# Swapping side chains in a minibinder for a family 14 polysaccharide lyase

The target was a polysaccharide lyase family 14 protein from Rhizoctonia solani.

Target sequence: MLISTNPANVTLPTNFTLHALSKQDIWHPPEVPKGEEYNSPTYYVQYGPMQKFKSARVSICDMVGKMQYDQAGLIFLVNSQGLKDEKYESWFKTGVEIVDKNSTAKVMAAATPPGGFSDWGLFPLPSLNTGCINIEVQREEGGPGVFIYLHDGETKSLTRLVTWAFQKKFDKMLGVGAFVSRHNWAPGDAPFTGEPNYARFEGLTIDWSDWNGTTSQYHV

Starting binder sequence: DPEYHIIQVDKQPDPEDERREYEILDRILRELREEHGDRVRTRTFPPETPRQPLRVIVRIDPPAN

A model of the two together, with the target as the first chain:
């Protein structure tokens, strides 16, 4: 069963700009009690059966955010109950992130396995600075994992293997979405300035085995 | 080709934070309309579930020329 979080009567293009206003992240460290972790809704393009997913790719361009933990990327909600699943208990994500107070940008891949806590890994930006990063997420052939690749011109680097994501026992839904994140305002942060984080997404493609997502086409 | 923006306003426990999110939304929409004029079309979609954000989708048509 295919479920979309897109608003009814809207066809999403493969090119779009996504904005995050404030207090949006998905992260569960062990010091935060379950249910008190940072959660934000992500913009989902599609939900589909876990075992039908093949791959996703996108170019993420011109993220404007400069605050630590500003993010733009793809997120995958693993074995989700679909639209009504508001807990985000297991997921992985990848994209670009501002990783420090000097506004250093890196490619990021992060994950939270079922019953576990979040971790992340960082990878340098591509040496060809086109203003975009090109991310590909590919299901492991014949295994339970998923590979995350970064393209740099003609080269393709493996940035992360998520070993647990496609275990055969996971028979619910995979939520696949684009997201932009702004870490929560903490007490003592600079006053809310009204400057959102945003990024342009180009060529978003999600491939499923023997099945295509279905959307209704309407005009705004 | 039309340009699309998607803006999400998350539910905030503190009403002051929620008010600030709406102020940012209004500013973004104002700036887009100032830049693109009558080529801007907007639709606002209320949350369908308790935790789903309010979503605004903006379509900006290309110039007539």
């Amino acid at each position: 069963m295919l479920i979309s979080t897109n608003p009814a009567n809207v066809t999403l293009p493969t090119n779009f700009t996504l904005h995050a206003l404030s207090k949006q992240d998905i992260w569960h460290p062990p010091e935060v009690p379950k249910g008190e972790e940072y959660n934000s809704p992500t913009y989902y393009v599609q939900y589909g059966p876990m075992q039908k997913f093949k791959s996703a790719r996108v170019s993420i361009c011109d993220m404007v955010g400069k605050m630590q933990y500003d993010q733009a990327g793809l997120i995958f909600l693993v074995n989700s109950q679909g639209l009504k699943d508001e807990k985000y208990e297991s997921w992985f994500k990848t994209g670009v992130e501002i990783v420090d107070k000097n506004s250093t940008a890196k490619v990021m891949a992060a994950a939270t396995p079922p019953g576990g806590f979040s971790d992340w890994g960082l990878f340098p930006l591509p040496s060809l600075n086109t203003g975009c990063i090109n991310i590909e997420v590919q299901r492991e052939e014949g295994g339970p994992g998923v590979f995350i690749y970064l393209h740099d011109g003609e080269t393709k680097s493996l940035t992360r293997l998520v070993t647990w994501a496609f275990q055969k026992k996971f028979d619910k839904m995979l939520g696949v979405g684009a997201f932009v994140s702004r870490h929560n305002w903490a007490p003592g942060d600079a006053p809310f300035t009204g400057e959102p984080n945003y990024a342009r997404f180009e060529g978003l493609t999600i491939d499923w085995s023997d099945w295509n997502g279905t959307t209704s086409q309407y005009h705004v | 080709d039309p340009e699309y923006h998607i803006i999400q306003v998350d539910k905030q426990p503190d009403p002051e934070d929620e008010r600030r999110e709406y102020e940012i939304l209004d500013r973004i929409l104002r700036e887009l309309r100032e830049e693109h004029g009558d080529r801007v079309r907007t639709r606002t979609f209320p949350p369908e579930t308790p935790r789903q954000p309010l979503r605004v989708i903006v379509r900006i048509d290309p110039p007539a020329n």

All structures and binding outcomes here were predicted by computer, not measured.

## His5Val and Val9Trp

The mutant with His5Val and Val9Trp, both in the binder's first strand, was predicted to bind far more weakly than the starting design. His5 had rested against the target's Thr17 and His19, hydrogen bonding to the latter, while Val9 had touched target Leu21. No reliable pose emerged for the mutant. Tryptophan may have been too bulky beside Leu21, but neither swap was tested alone.

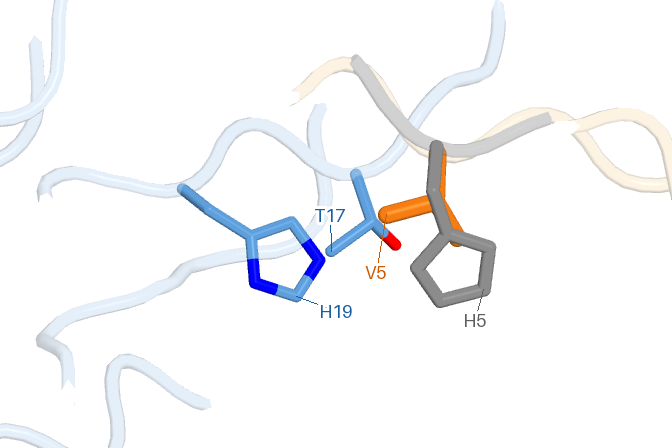
His5Val overlaid on the earlier pose, with the old side chain in gray, the new one in orange and target Thr17 and His19 in blue. The close-ups each come from a single predicted structure, whose polar contacts are dashed; the text follows the consensus of the predictions, so the two can differ.

## Arg20Asp and Arg41Lys

Pairing Arg20Asp in the binder's helix with Arg41Lys in its second strand made predicted binding much weaker. The arginines had contacted target Phe192 and Val220, respectively, and the mutant could not be placed with confidence. Lysine kept the positive charge, whereas aspartate reversed it and shortened the side chain, making Arg20Asp the likelier cause.

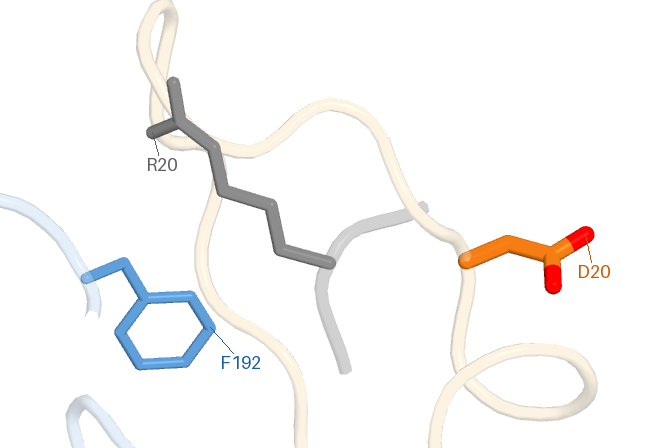
Arg20Asp overlaid on the earlier pose, with target Phe192.

## His5Asp and Ile28Lys

With His5Asp in the first strand and Ile28Lys in the helix, the binder was predicted to bind far more weakly. Both original residues had touched target His19, and Ile28 had also reached target Pro196. The new contacts were uncertain, though putting a charge where isoleucine had covered two rings may have been costly.

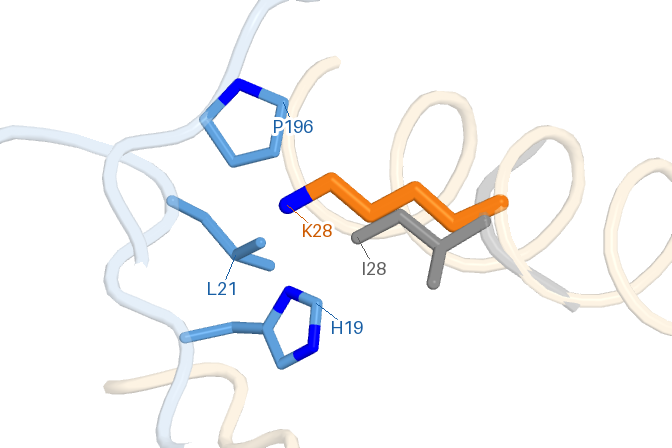
Ile28Lys overlaid on the earlier pose, with target His19, Leu21 and Pro196.

## His5Ile and Asp10Pro

His5Ile came with Asp10Pro, in the loop after the first strand, and this mutant was predicted to bind more weakly. Ile5 still lay against target Thr17 and His19, and Pro10 against target Gln24, but the hydrogen bonds to His19 and Gln24 were gone. Those losses need not have been the cause, since proline also restricts the backbone and may have suited this loop poorly.

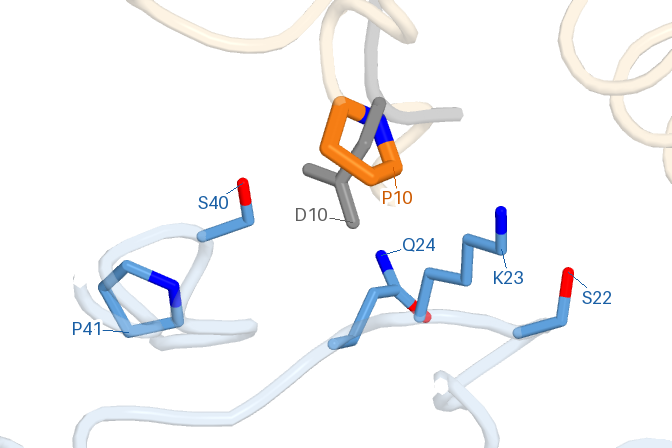
Asp10Pro with target Ser22, Lys23, Gln24 and Ser40.

## His5Glu and Thr42Ile

Combining His5Glu with Thr42Ile in the second strand left predicted binding about the same. Glu5 kept the contact with target Thr17 but let go of His19, and binder position 42 lost its faint touch on target Val220. The histidine's hydrogen bond therefore looked dispensable, which shifted suspicion toward the partner swaps in the earlier His5 mutants.

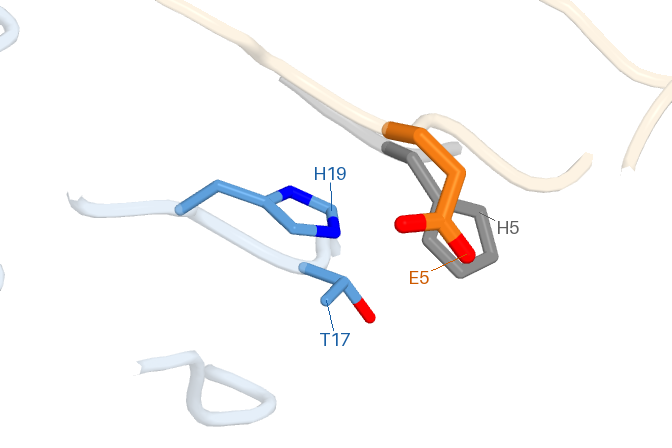
His5Glu with target Thr17 and His19.

## Ile6Val and Glu48Met

The mutant carrying Ile6Val in the first strand and Glu48Met in a loop was predicted to bind about as tightly as the start. The shorter valine no longer reached target Phe16, but still met Leu18 and Tyr43 and kept the backbone hydrogen bonds to Thr17 and His19. Met48 only grazed the target, where glutamate had made no lasting contact. A smaller hydrophobic residue at position 6 apparently sufficed to keep the strands paired.

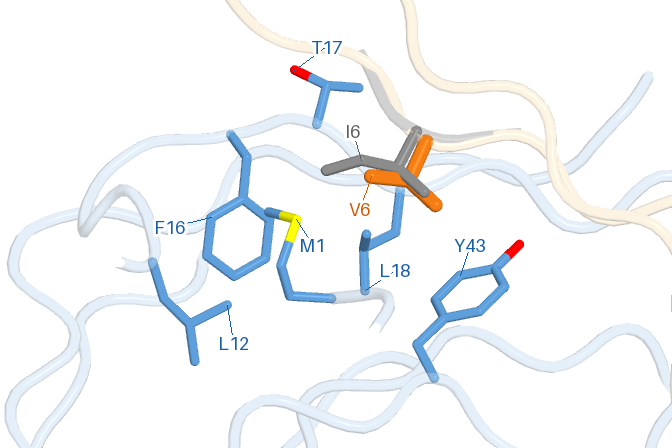
Ile6Val with target Phe16, Thr17, Leu18 and Tyr43.

## Tyr4Ile, Ile7Thr, Arg20Val and Glu21Ile

Tyr4Ile and Ile7Thr in the first strand, together with Arg20Val and Glu21Ile in the helix, sharply weakened predicted binding. Tyr4 had covered target Pro13 and Phe16, Ile7 had met target His19, and the helix pair had reached target Phe192, Leu21 and Ser22. No dependable pose remained. Losing the aromatic ring could have contributed, as could adding beta-branched residues, which tend to suit helices poorly.

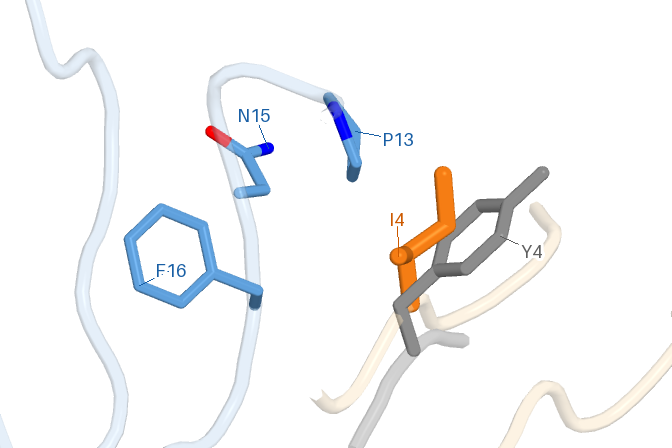
Tyr4Ile overlaid on the earlier pose, with target Pro13, Asn15 and Phe16.

## Ile7Gln and Val9Gln

With Ile7Gln and Val9Gln in its first strand, the binder was predicted to bind much more weakly. The original side chains had pointed from the same face of the strand toward target His19 and Leu21. The mutant's placement was uncertain, but polar glutamines were plausibly poor substitutes in that hydrophobic packing.

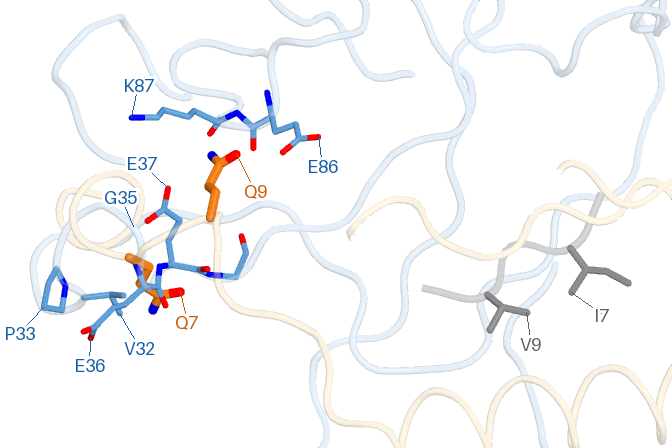
Ile7Gln and Val9Gln overlaid on the earlier pose, with target residues including Val32, Glu36, Tyr38 and Glu86.

## Ile6Leu and Arg59Leu

Ile6Leu, joined by Arg59Leu in the third strand, made little difference to predicted binding. Leu6 kept the backbone hydrogen bonds and the contact with target Leu18, while trading target Phe16 and Tyr43 for Thr42, Tyr44 and Tyr218. Binder position 59 switched from target Val220 to Ile3. Again, position 6 seemed to accept another aliphatic shape.

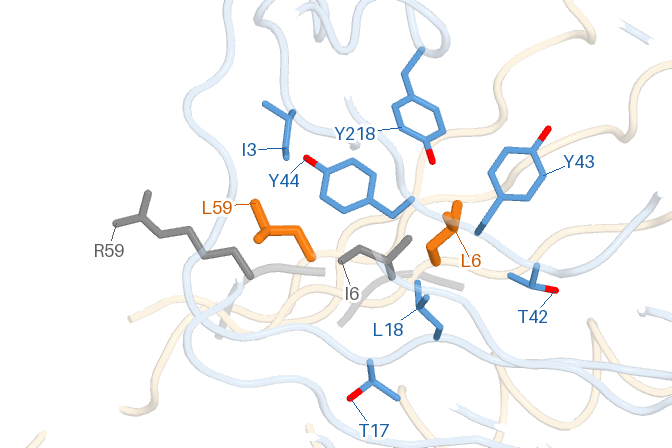
Ile6Leu and Arg59Leu with target Ile3, Leu18, Thr42, Tyr44 and Tyr218.

## Tyr4Phe and Arg41Lys

For the strand swaps Tyr4Phe and Arg41Lys, predicted binding was essentially unchanged. Phe4 preserved the contacts with target Pro13, Phe16 and Thr17 and added Leu12, suggesting that the ring could manage without its hydroxyl. Lys41 lost touch with target Val220 at no evident cost, strengthening the earlier case against Arg20Asp.

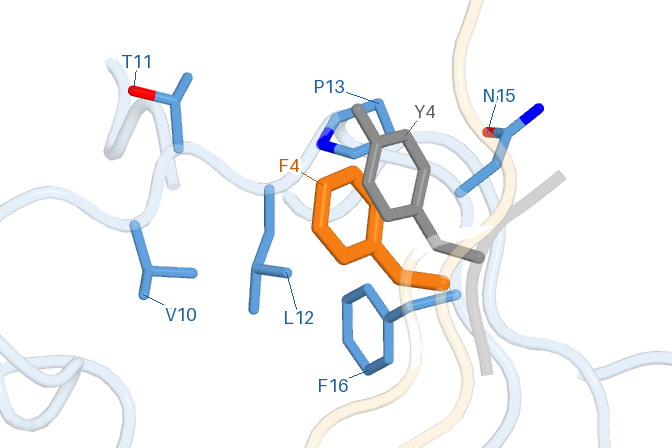
Tyr4Phe with target Leu12, Pro13 and Phe16.

## Tyr4Asn and Arg20Pro

The mutant with Tyr4Asn and Arg20Pro was predicted to bind far more weakly, so the starting design remained the best design so far. No convincing pose was found. Asparagine offered no ring to lay against target Pro13 and Phe16, and proline may have distorted the helix where Arg20 had met target Phe192. Either could have explained the drop.

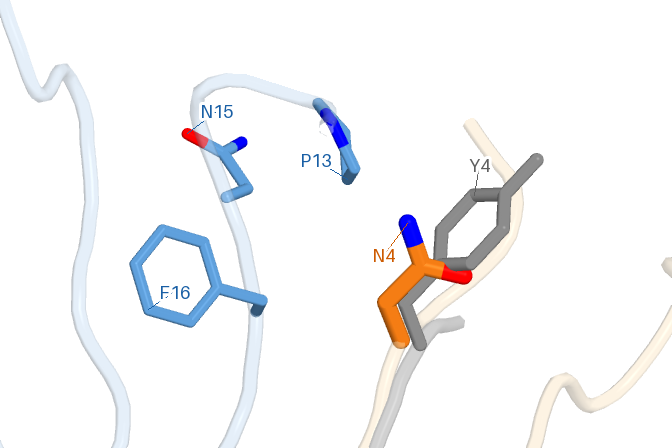
Tyr4Asn overlaid on the earlier pose, with target Pro13, Asn15 and Phe16.

## Gln8Ala and Glu21Ala

Gln8Ala in the first strand and Glu21Ala in the helix gave a mutant predicted to bind more tightly, and both were carried forward. Position 8 moved its contact from target Tyr43 to Thr42. The binder's Ala21 stayed against the target's Leu21 but lost glutamate's hydrogen bond to target Ser22, which bonded to binder Gln12 instead. Removing a charge beside leucine may have helped, although the two swaps were not separated.

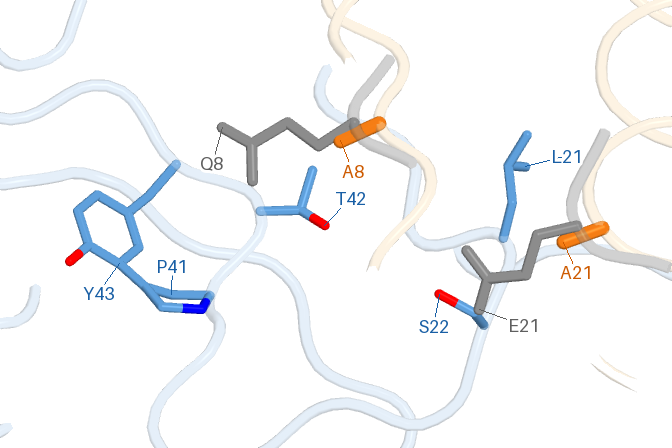
Gln8Ala and Glu21Ala with target Leu21, Ser22, Thr42 and Tyr43.

## Ala8Gln and Arg51Lys

Adding the reversal Ala8Gln and the loop swap Arg51Lys tightened predicted binding further. Gln8 returned to target Tyr43, and Lys51 lay against target Glu86 as arginine had, so the contacts did not readily explain the gain. The best design so far now differed from the start by Glu21Ala and Arg51Lys.

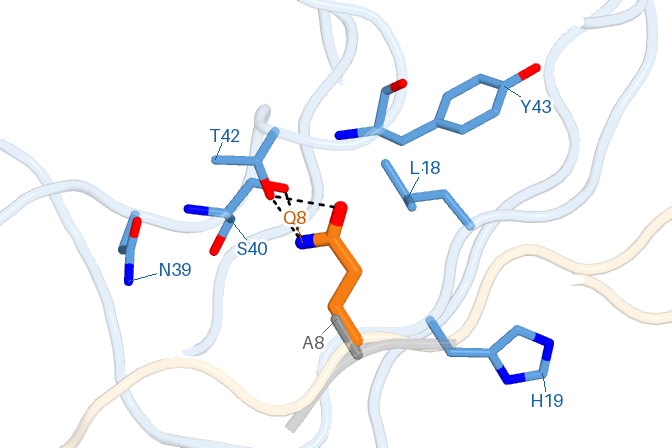
Ala8Gln with target Leu18, His19, Thr42 and Tyr43.

## Ile6Thr, Gln8Tyr, Ile24Met and Leu25Tyr

With Ile6Thr and Gln8Tyr in the first strand and Ile24Met and Leu25Tyr in the helix, the mutant was predicted to bind far more weakly than the best design so far. Ile6 had sat against target Phe16, Leu18 and Tyr43, Gln8 against that same tyrosine, and both helix residues against target Leu21. Without a trustworthy pose the cause stayed open, though added polarity at position 6 and crowding by the new tyrosines were both plausible.

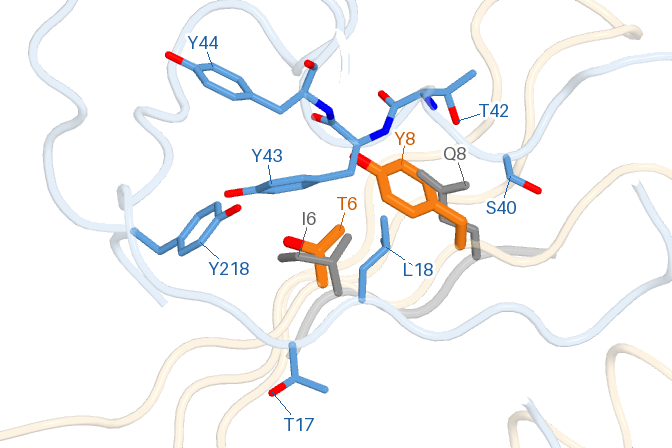
Gln8Tyr and Ile6Thr overlaid on the earlier pose, with target Thr17, Leu18, Thr42 and Tyr43.

## Gln8Ala, Asp10Ala, Pro13Arg and Lys51Arg

Gln8Ala was combined with the loop swaps Asp10Ala, Pro13Arg and Lys51Arg, and the mutant was predicted to bind more tightly, becoming the best design so far. The binder shifted on the target. Where Gln8 had leaned on target Tyr43, Ala8 formed backbone hydrogen bonds with target His19 and Leu21, extending the strand pairing. Asp10 had only skimmed the surface, but Ala10 settled against target Gln24 and made a backbone hydrogen bond to Ser22.

Arg13 brushed target Glu36, whereas proline had had no stable partner, and Arg51 kept the contact with target Glu86. Elsewhere, binder Phe45 and Ile57 gained contacts with target Ile3. The small alanines may have let the backbones draw together, but no single swap could be credited.

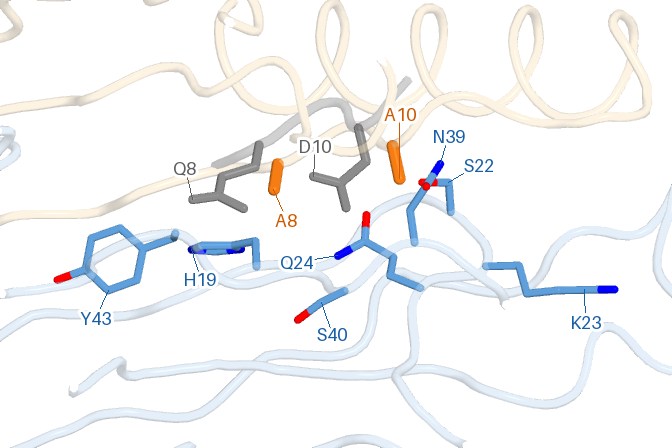
Gln8Ala and Asp10Ala with target His19, Ser22, Gln24 and Tyr43.

## Ala10Pro, Gln12Asp, Asp17Tyr and Pro53Val

The loop swaps Ala10Pro, Gln12Asp and Pro53Val, with Asp17Tyr in the helix, made predicted binding much weaker and were dropped. Ala10 and Gln12 had both hydrogen bonded to target Ser22, and Gln12 also to the backbone of target Lys23. Asp17 had met target Trp185, while Pro53 had scarcely reached target Ser40. The mutant had no clear pose, but a rigid proline and a shorter, charged aspartate may have disrupted the loop's hydrogen bonds.

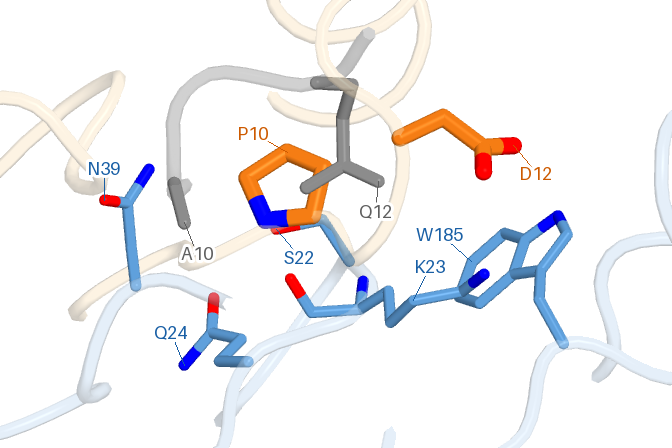
Ala10Pro and Gln12Asp overlaid on the earlier pose, with target Ser22, Lys23 and Gln24.

## Asp17Ile and Arg20Phe

The helix mutant with Asp17Ile and Arg20Phe was predicted to bind far more weakly than the best design so far. Asp17 had touched target Trp185, but Arg20 no longer had a consistent target contact, and the mutant could not be reliably positioned, so contacts explained little. Every mutant that replaced Arg20 fared badly, always alongside other swaps, hinting that it might support the binder's own helix.

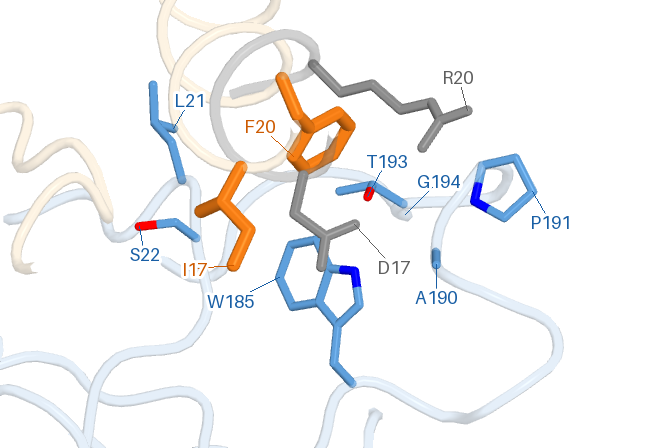
Arg20Phe and Asp17Ile overlaid on the earlier pose, with target Leu21, Ser22, Trp185 and Pro191.

## What this target wants from a binder

The best design overall carried Gln8Ala, Asp10Ala, Pro13Arg and Glu21Ala. It was predicted to bind far more tightly than the start, with a confidently modelled interface.

Final binder sequence: DPEYHIIAVAKQRDPEDERRAYEILDRILRELREEHGDRVRTRTFPPETPRQPLRVIVRIDPPAN

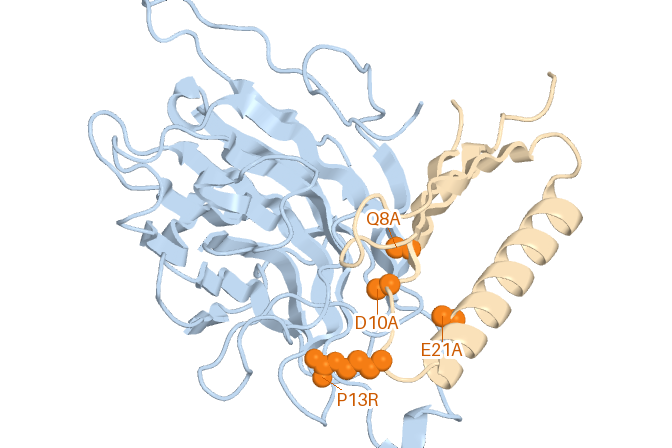
The final complex, with the target in pale blue, the binder in pale orange and side chains that differ from the start as orange spheres.

The predictions favored a binder strand paired backbone to backbone with the target, through binder positions 4, 6 and 8 and target Thr17, His19 and Leu21. Position 4 suited an aromatic ring against target Pro13 and Phe16, and position 6 took isoleucine, valine or leucine against target Leu18. Both glutamine and alanine served at position 8, but the longest pairing came with alanines at 8 and 10. Beyond the strand, binder Ala10 and Gln12 hydrogen bonded to the target's loop at Ser22.

The favored design also surrounded the target's Leu21 with aliphatic side chains from binder positions 7, 9, 21, 24, 25 and 28, including a small alanine at 21. Positive charges met acidic residues, with binder Arg27 at target Glu195 and arginine or lysine at binder position 51 beside target Glu86.

The predictions disfavored mutants that put polar or bulky aromatic residues into that aliphatic cluster, removed the ring at position 4, placed threonine at 6 or proline at 10, or replaced Asp17 or Arg20. Because the swaps always came in groups, each of these preferences remained an inference.